# Side-chain preferences of a minibinder against a PRC-barrel domain-containing protein

A cysteine, the middle one of three that alternate along a loop, marked the site studied on this PRC-barrel domain-containing protein. Beside the loop lay strands bearing aliphatic side chains, bordered by charged residues.

Target sequence: MRFCDLTEKEVINVCDCKCLGNVHDLDIDECDGTIRALIVPGPGKWFGCFCREFELFIPWCKIVRIGPDIILVDIDEKEAKHKV

Starting binder, a helical design of 94 residues: SHDLKVAVDALKAMSKKDLEQMIAMMKKYGPKYLVNRDMIDFLKEYIKEGKGAVYELIEKLQRRAEEEAGESPEQAVRQLKNGIRAYLEQAAMQ

The two are predicted to dock like this:
Amino acid sequence: MRFCDLTEKEVINVCDCKCLGNVHDLDIDECDGTIRALIVPGPGKWFGCFCREFELFIPWCKIVRIGPDIILVDIDEKEAKHKV
Amino acid sequence: SHDLKVAVDALKAMSKKDLEQMIAMMKKYGPKYLVNRDMIDFLKEYIKEGKGAVYELIEKLQRRAEEEAGESPEQAVRQLKNGIRAYLEQAAMQ
């Protein structure tokens, strides 16, 4: 699987069925090359046309399933928010 | 609109067992299932009333989402569609 294949899938949180958007980045452990998390951009604010207030940090272990069209995750959106 | 048609078609194709399992999935993955209460209530009513009531029940879901959370009617239907997509994806593991 290539990174571009991941970015084409919608991320859906199973606890509330909310679409969180698409993966735009990865958090990679420089020591061993493992993927620590998927990064999904937060919603843009009207003052943040080029700046997001936060992004969603989705640990790899919170992925329920990577399907053909969607990535199912089980997260608490408040805990996943990281300031940018 | 497109989300409405997709959601309605999927609901009509789901068996009673599928609908019950979707409710169970929502309770399992949402320990705060009260966040999803309107959708769980919708599914329970749909099982009870049957396919003929689907549009009336979706209107009720949309009104409650708007009244309780300020969510647009389009957002409520999109979340219903996404819940069905999540269920079908999880069930495909089996």
């Amino acid at each position: 699987m290539r990174f571009c294949d991941l970015t084409e899938k919608e991320v859906i949180n199973v606890c509330d069925c909310k679409c969180l958007g698409n993966v735009h980045d990865l958090d990679i452990d420089e020591c061993d090359g493992t993927i620590r998390a998927l990064i999904v951009p937060g919603p843009g604010k009207w003052f943040g046309c080029f700046c997001r207030e936060f992004e969603l940090f989705i640990p790899w272990c919170k992925i329920v399933r990577i399907g053909p069209d969607i990535i199912l995750v089980d997260i608490d959106e408040k805990e996943a928010k990281h300031k940018v | 609109s497109h989300d409405l048609k997709v959601a309605v078609d999927a609901l009509k194709a789901m068996s009673k067992k599928d609908l019950e399992q979707m409710i169970a999935m929502m309770k399992k993955y949402g320990p705060k299932y009260l966040v999803n209460r309107d959708m769980i209530d919708f599914l329970k009513e749909y099982i009870k009333e049957g396919k003929g009531a689907v549009y009336e029940l979706i209107e009720k879901l949309q009104r409650r989402a708007e009244e309780e959370a300020g969510e647009s009617p389009e957002q409520a239907v999109r979340q219903l569609k996404n819940g069905i997509r999540a269920y079908l994806e999880q069930a495909a593991m089996q």

Structures and outcomes alike came from computation, and nothing was measured. Each trial was compared with the parent, the best design up to that point.

## Helix 5 against the target strands

The first trial, M93A, shortened a methionine near the binder's C terminus that rested against target R65. The modelled interface improved, and M93A was carried forward. Alanine still touched R65, which now formed a salt bridge with binder E89, so the smaller residue may have given the charges room to pair.

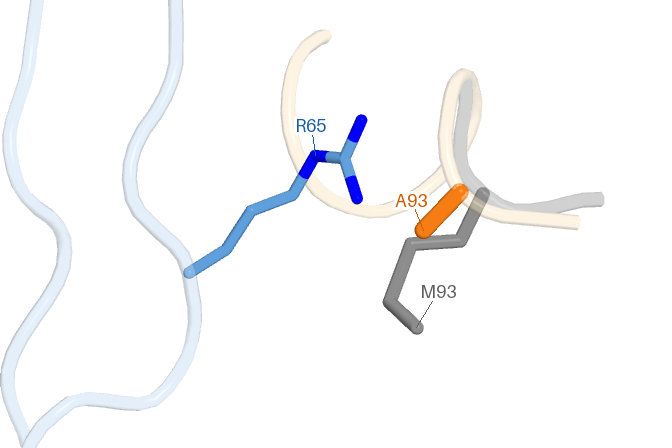
M93A beside target R65, with the old side chain in gray, the new one in orange and the target in blue. Here and below, any dashes link polar atoms that lie close in one sampled model; the description keeps to bonds found in a majority of the models.

R85I/E89G removed two charges from helix 5. Binder R85 had paired with target E10 and lain against I70, while E89 had paired with target R65 and touched G67 and I70. The predicted loss was large. The binder could no longer be placed reliably, plausibly for want of the salt bridges, although the mutations' effects could not be separated.

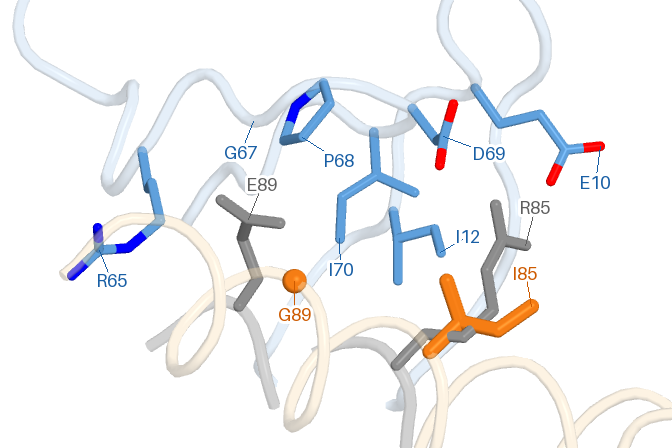
R85I/E89G among target residues including E10, R65 and I70.

R85P changed only the arginine facing target E10 and I70. The calculation strongly disfavored it and gave no dependable binding mode. Proline cannot pair with glutamate and may also have distorted the helix.

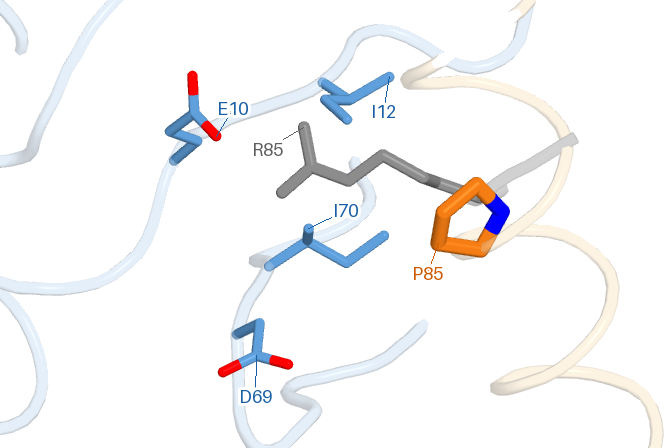
R85P laid onto the parent's pose, near target E10, I12, D69 and I70.

G83I/R85K exchanged the same arginine for lysine and enlarged a glycine that grazed target C17. The modelled interface deteriorated sharply, leaving the binder's position uncertain. Lysine kept the charge but may have lacked arginine's reach, or isoleucine may have crowded its surroundings.

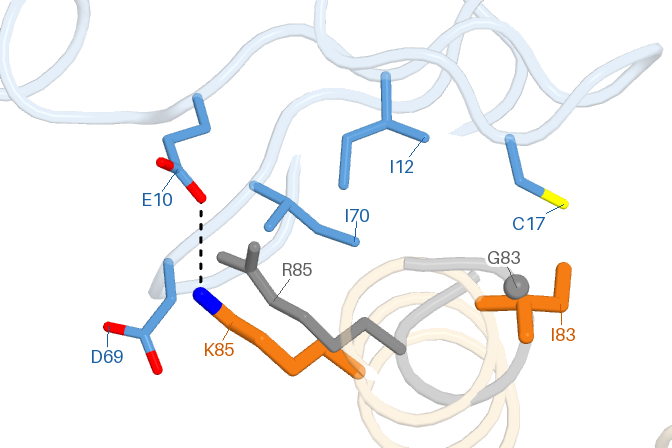
G83I/R85K with target E10, I12, C17 and I70.

Q79M/R85I placed hydrophobic residues at the E10 partner and at a glutamine in marginal contact with target D16 and C17. A large predicted loss followed, again without a well-defined complex. Removal of R85, shared with the preceding variants, was the likeliest cause.

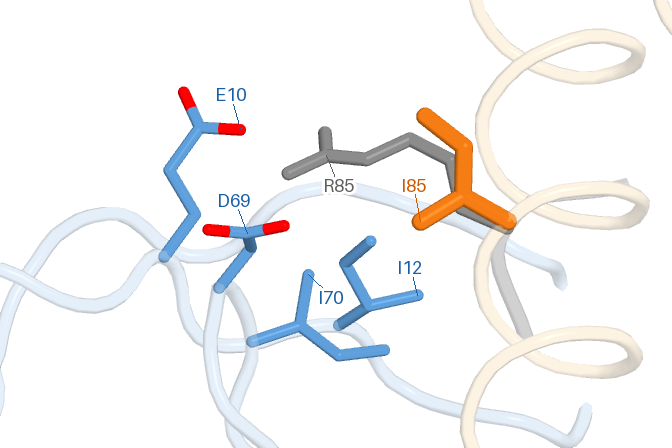
R85I facing target E10, I12, D69 and I70.

## The cysteine loop and the aliphatic patch

N36V/Q90L replaced two binder amides. N36 had hydrogen-bonded to the backbone of target C15 and touched D16, whereas Q90 had scarcely reached target V64 and L72. The predicted gain was large, and both mutations entered the parent. L90 settled against L72, V36 only brushed target V14 and C15, and binder Q79 and Y87 gained hydrogen bonds to the target backbone at D16 and V14, respectively. Better coverage of the aliphatic patch was a plausible reason, but neither mutation was tested alone.

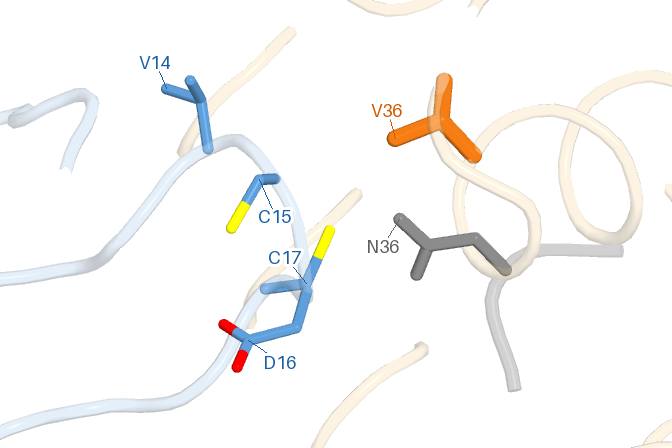
N36V beside target V14, C15, D16 and C17.

N82R lengthened an asparagine that lay against target I12. It was strongly disfavored, and the calculation found no convincing placement. A long, charged side chain probably fitted poorly so close to isoleucine.

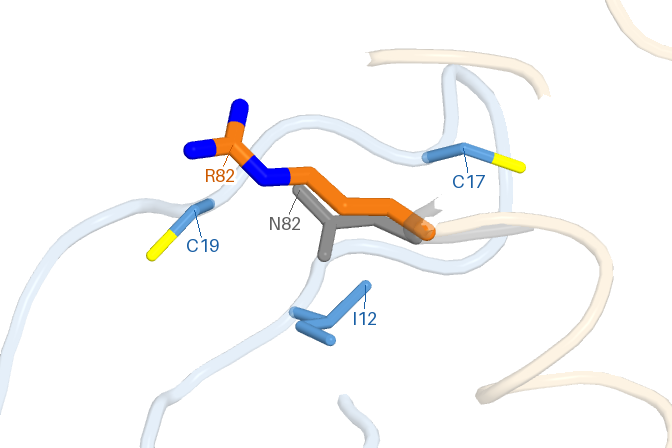
N82R with target I12, C17 and C19.

In Q79M/A93I, the outgoing glutamine had bonded to the backbone of target D16, and the alanine had touched target R65. The prediction was essentially unchanged, so the parent stayed. M79 leaned on target K18, which also paired with binder E71, and I93 remained against R65. These contacts may have offset the missing hydrogen bond.

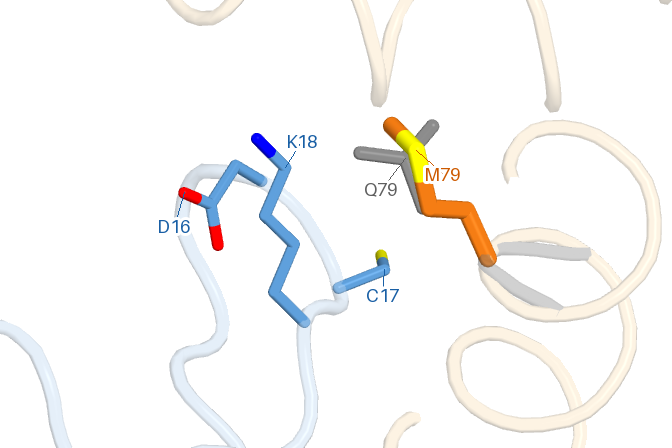
Q79M near target D16, C17 and K18.

Y33N/L34K altered a loop tyrosine, which touched target C15 and hydrogen-bonded to D74, and a leucine with no consistent target partner. The calculation showed no clear preference, and neither mutation was kept. N33 lay against target C15 and D16, while K34 stayed out of the interface. New packing of binder Y87 against target V14 and C17 perhaps compensated for the lost ring.

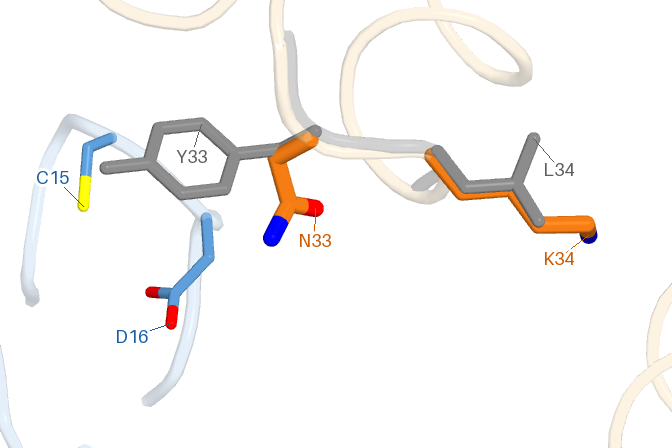
Y33N/L34K near target C15 and D16, with the parent laid onto the new pose.

A86G removed a methyl group that sat against target L72. The modelled interface deteriorated. Glycine hardly reached target I70 and L72, and binder R85 also lost contact with I70. The methyl probably filled a small space, and glycine may additionally have loosened the helix.

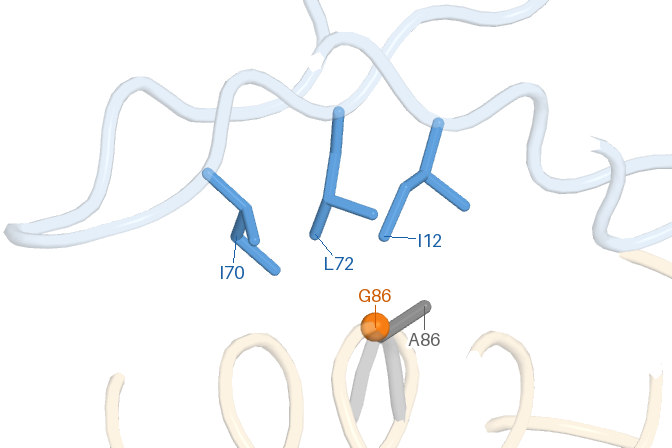
A86G opposite target I12, I70 and L72.

## Charged and nonpolar contacts along helix 5

R85I/A93W revisited the arginine on target E10 and I70 while enlarging the alanine beside target R65. The result was a large predicted loss. I85 still touched I70 and W93 touched R65, but the E10 salt bridge was gone. Nonpolar contact apparently could not replace the ion pair, though tryptophan may have contributed to the loss.

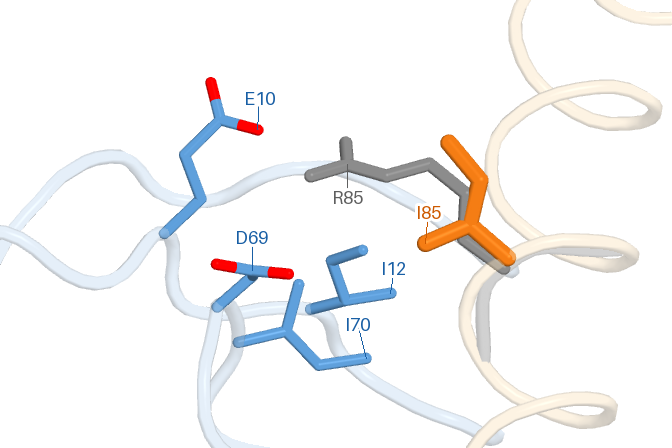
R85I with target E10, I12, D69 and I70.

Q79K put a positive charge in place of the glutamine bonded to the backbone of target D16. The modelled interface fared about as before, and the parent was retained. Lysine only skimmed target D16 and C17, suggesting that the hydrogen bond was dispensable.

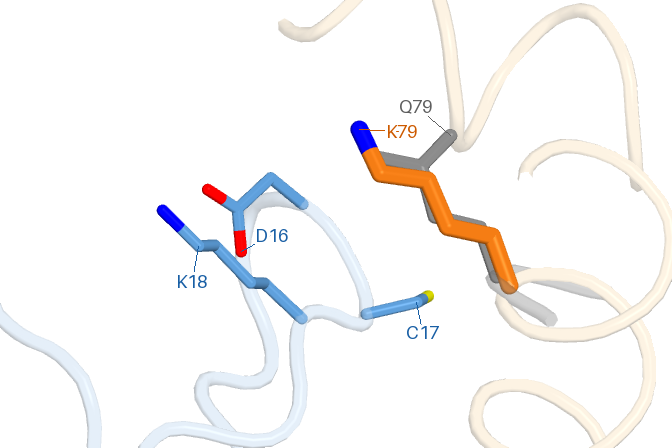
Q79K alongside target D16, C17 and K18.

L90R introduced the same charge where leucine met target L72. The calculation disfavored it heavily. Arginine lay against target V64 instead, and binder Y87 lost its bond to the backbone of target V14. A charge was probably ill suited to this aliphatic surface, particularly near target R65.

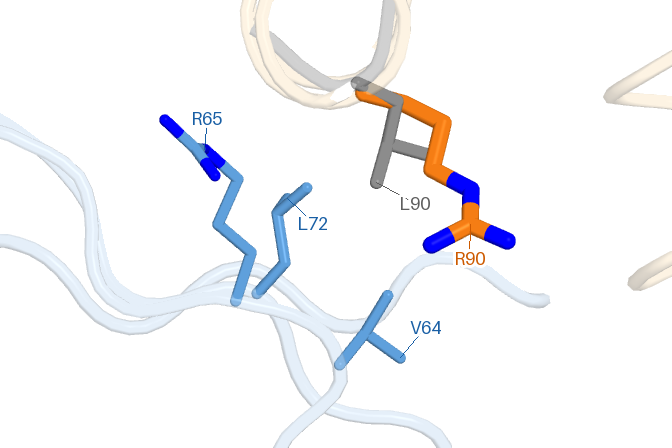
L90R with target V64, R65 and L72.

E89R reversed the charge of the glutamate that paired with target R65 and touched G67, I70 and L72. The modelled interface deteriorated greatly. R89 made only glancing contacts, and binder R85 came away from target I70. Repulsion from R65, added bulk or both could have been responsible.

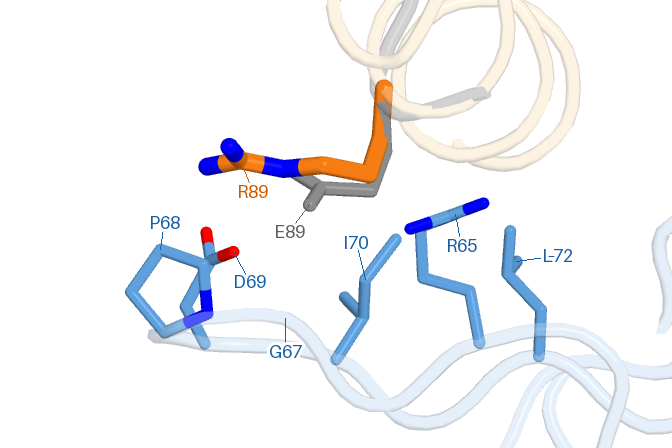
E89R among target residues including R65, D69, I70 and L72.

## Around target V14 and K18

Y87F deleted the hydroxyl of a tyrosine that hydrogen-bonded to the backbone of target V14. It brought a predicted gain and joined the parent. F87 and binder Y33 now both packed against V14, and binder E71 paired with target K18, although E89 gave up its salt bridge to target R65. Nonpolar enclosure of the valine seemed to suit this region better than the hydrogen bond had.

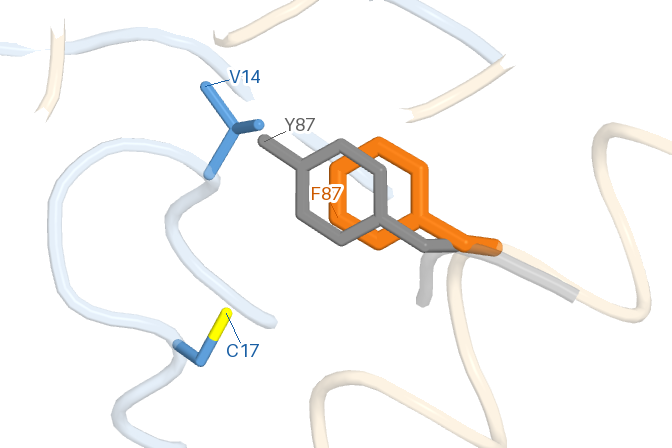
Y87F beside target V14 and C17.

E71Q neutralized the binder loop glutamate paired with target K18. A predicted loss resulted. Glutamine held no lasting target contact, and binder Q79 also parted from K18. Because the two side chains are similar in size, the charge was probably what mattered.

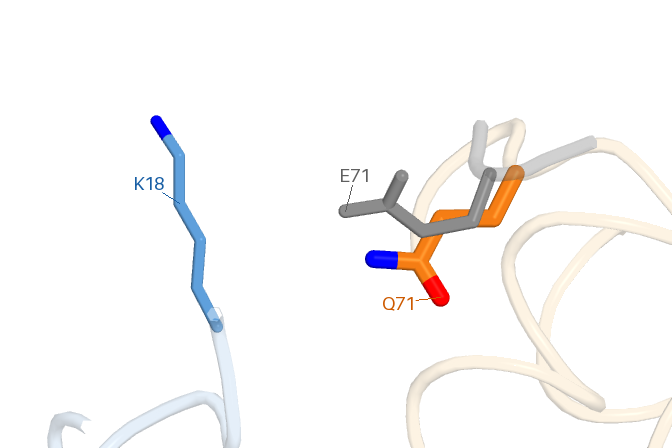
E71Q and target K18.

Y33N, now alone, removed a ring that covered target V14, C15 and D74 and hydrogen-bonded to D74. The calculation disfavored it. N33 touched target C15 and D16, and the pairing of binder E71 with K18 disappeared. Tyrosine may have mattered more once it reached V14, although the earlier, neutral trial also differed in carrying L34K.

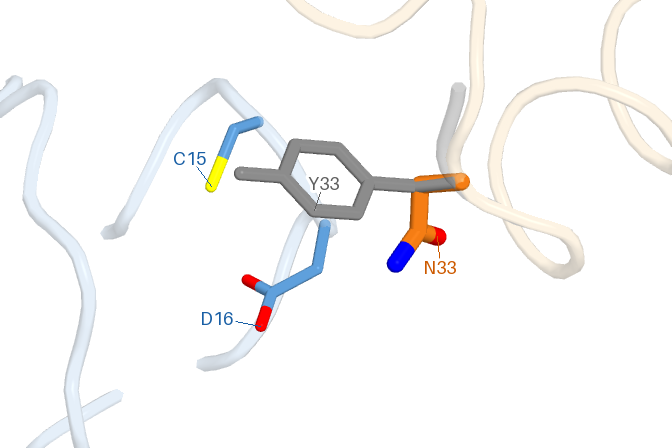
Y33N near target C15 and D16, with the parent superposed on the new pose.

M26L changed a helix 2 methionine that had no persistent target contact in this parent. There was neither a clear predicted gain nor a loss, and methionine was kept. Leucine grazed target C17, while binder Y29 replaced Y33 against target V14. The position appeared peripheral enough to accept a similar hydrophobic residue.

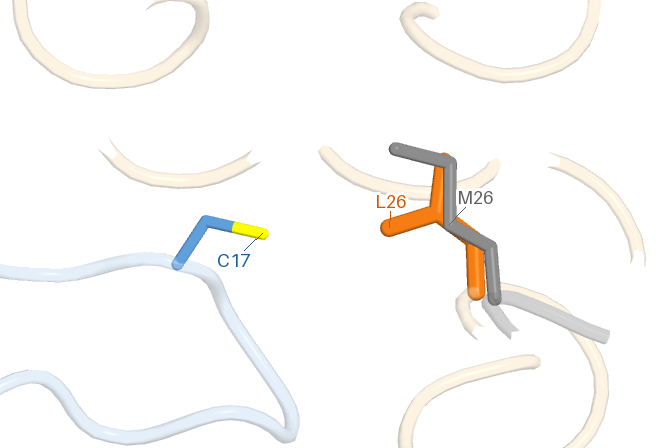
M26L near target C17, with the parent laid onto the new pose.

A86T enlarged the alanine seated against target I70 and L72. The modelled interface deteriorated severely. Threonine touched target V14 and L72, while binder Y33 lost its V14 contact and its hydrogen bond to D74. Taken with A86G, this suggested a space fitted to a methyl group and too tight for a branched, polar side chain.

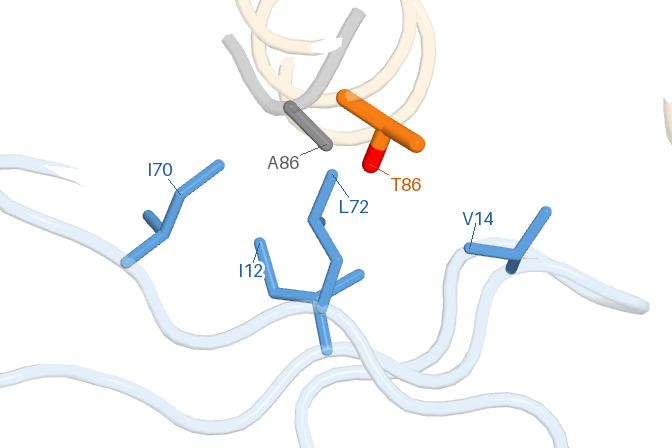
A86T among target I12, V14, I70 and L72.

## The interface as a whole

The best design carried N36V/Y87F/Q90L/M93A and showed a large predicted gain over the start, with a confidently modelled interface.

Final sequence: SHDLKVAVDALKAMSKKDLEQMIAMMKKYGPKYLVVRDMIDFLKEYIKEGKGAVYELIEKLQRRAEEEAGESPEQAVRQLKNGIRAFLELAAAQ

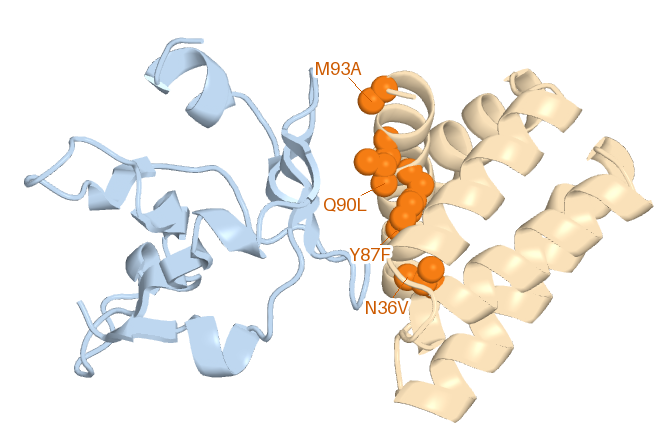
The final complex, with the target in pale blue, the binder in pale orange and the side chains that differ from the start as orange spheres.

The predictions favored an interface carried mainly by helix 5. They called most consistently for arginine at binder position 85, paired with target E10 and lying against I70. The aliphatic patch was best met by alanine at 86 and leucine at 90, the latter introduced together with valine at 36. Asparagine was preferred to arginine at 82, as was glutamate at 89, even though E89 ended beside the like-charged target D69 rather than paired with R65.

Around the cysteine loop, the calculation favored binder F87 and Y33 against target V14, and glutamate at 71 opposite target K18. Alanine served better than methionine at binder position 93, while positions 26 and 79 tolerated some substitution. The changes predicted to be worth avoiding above all were replacing R85, placing arginine at 82, 89 or 90, and putting a bulkier residue at 86, where shrinking to glycine was also unfavorable.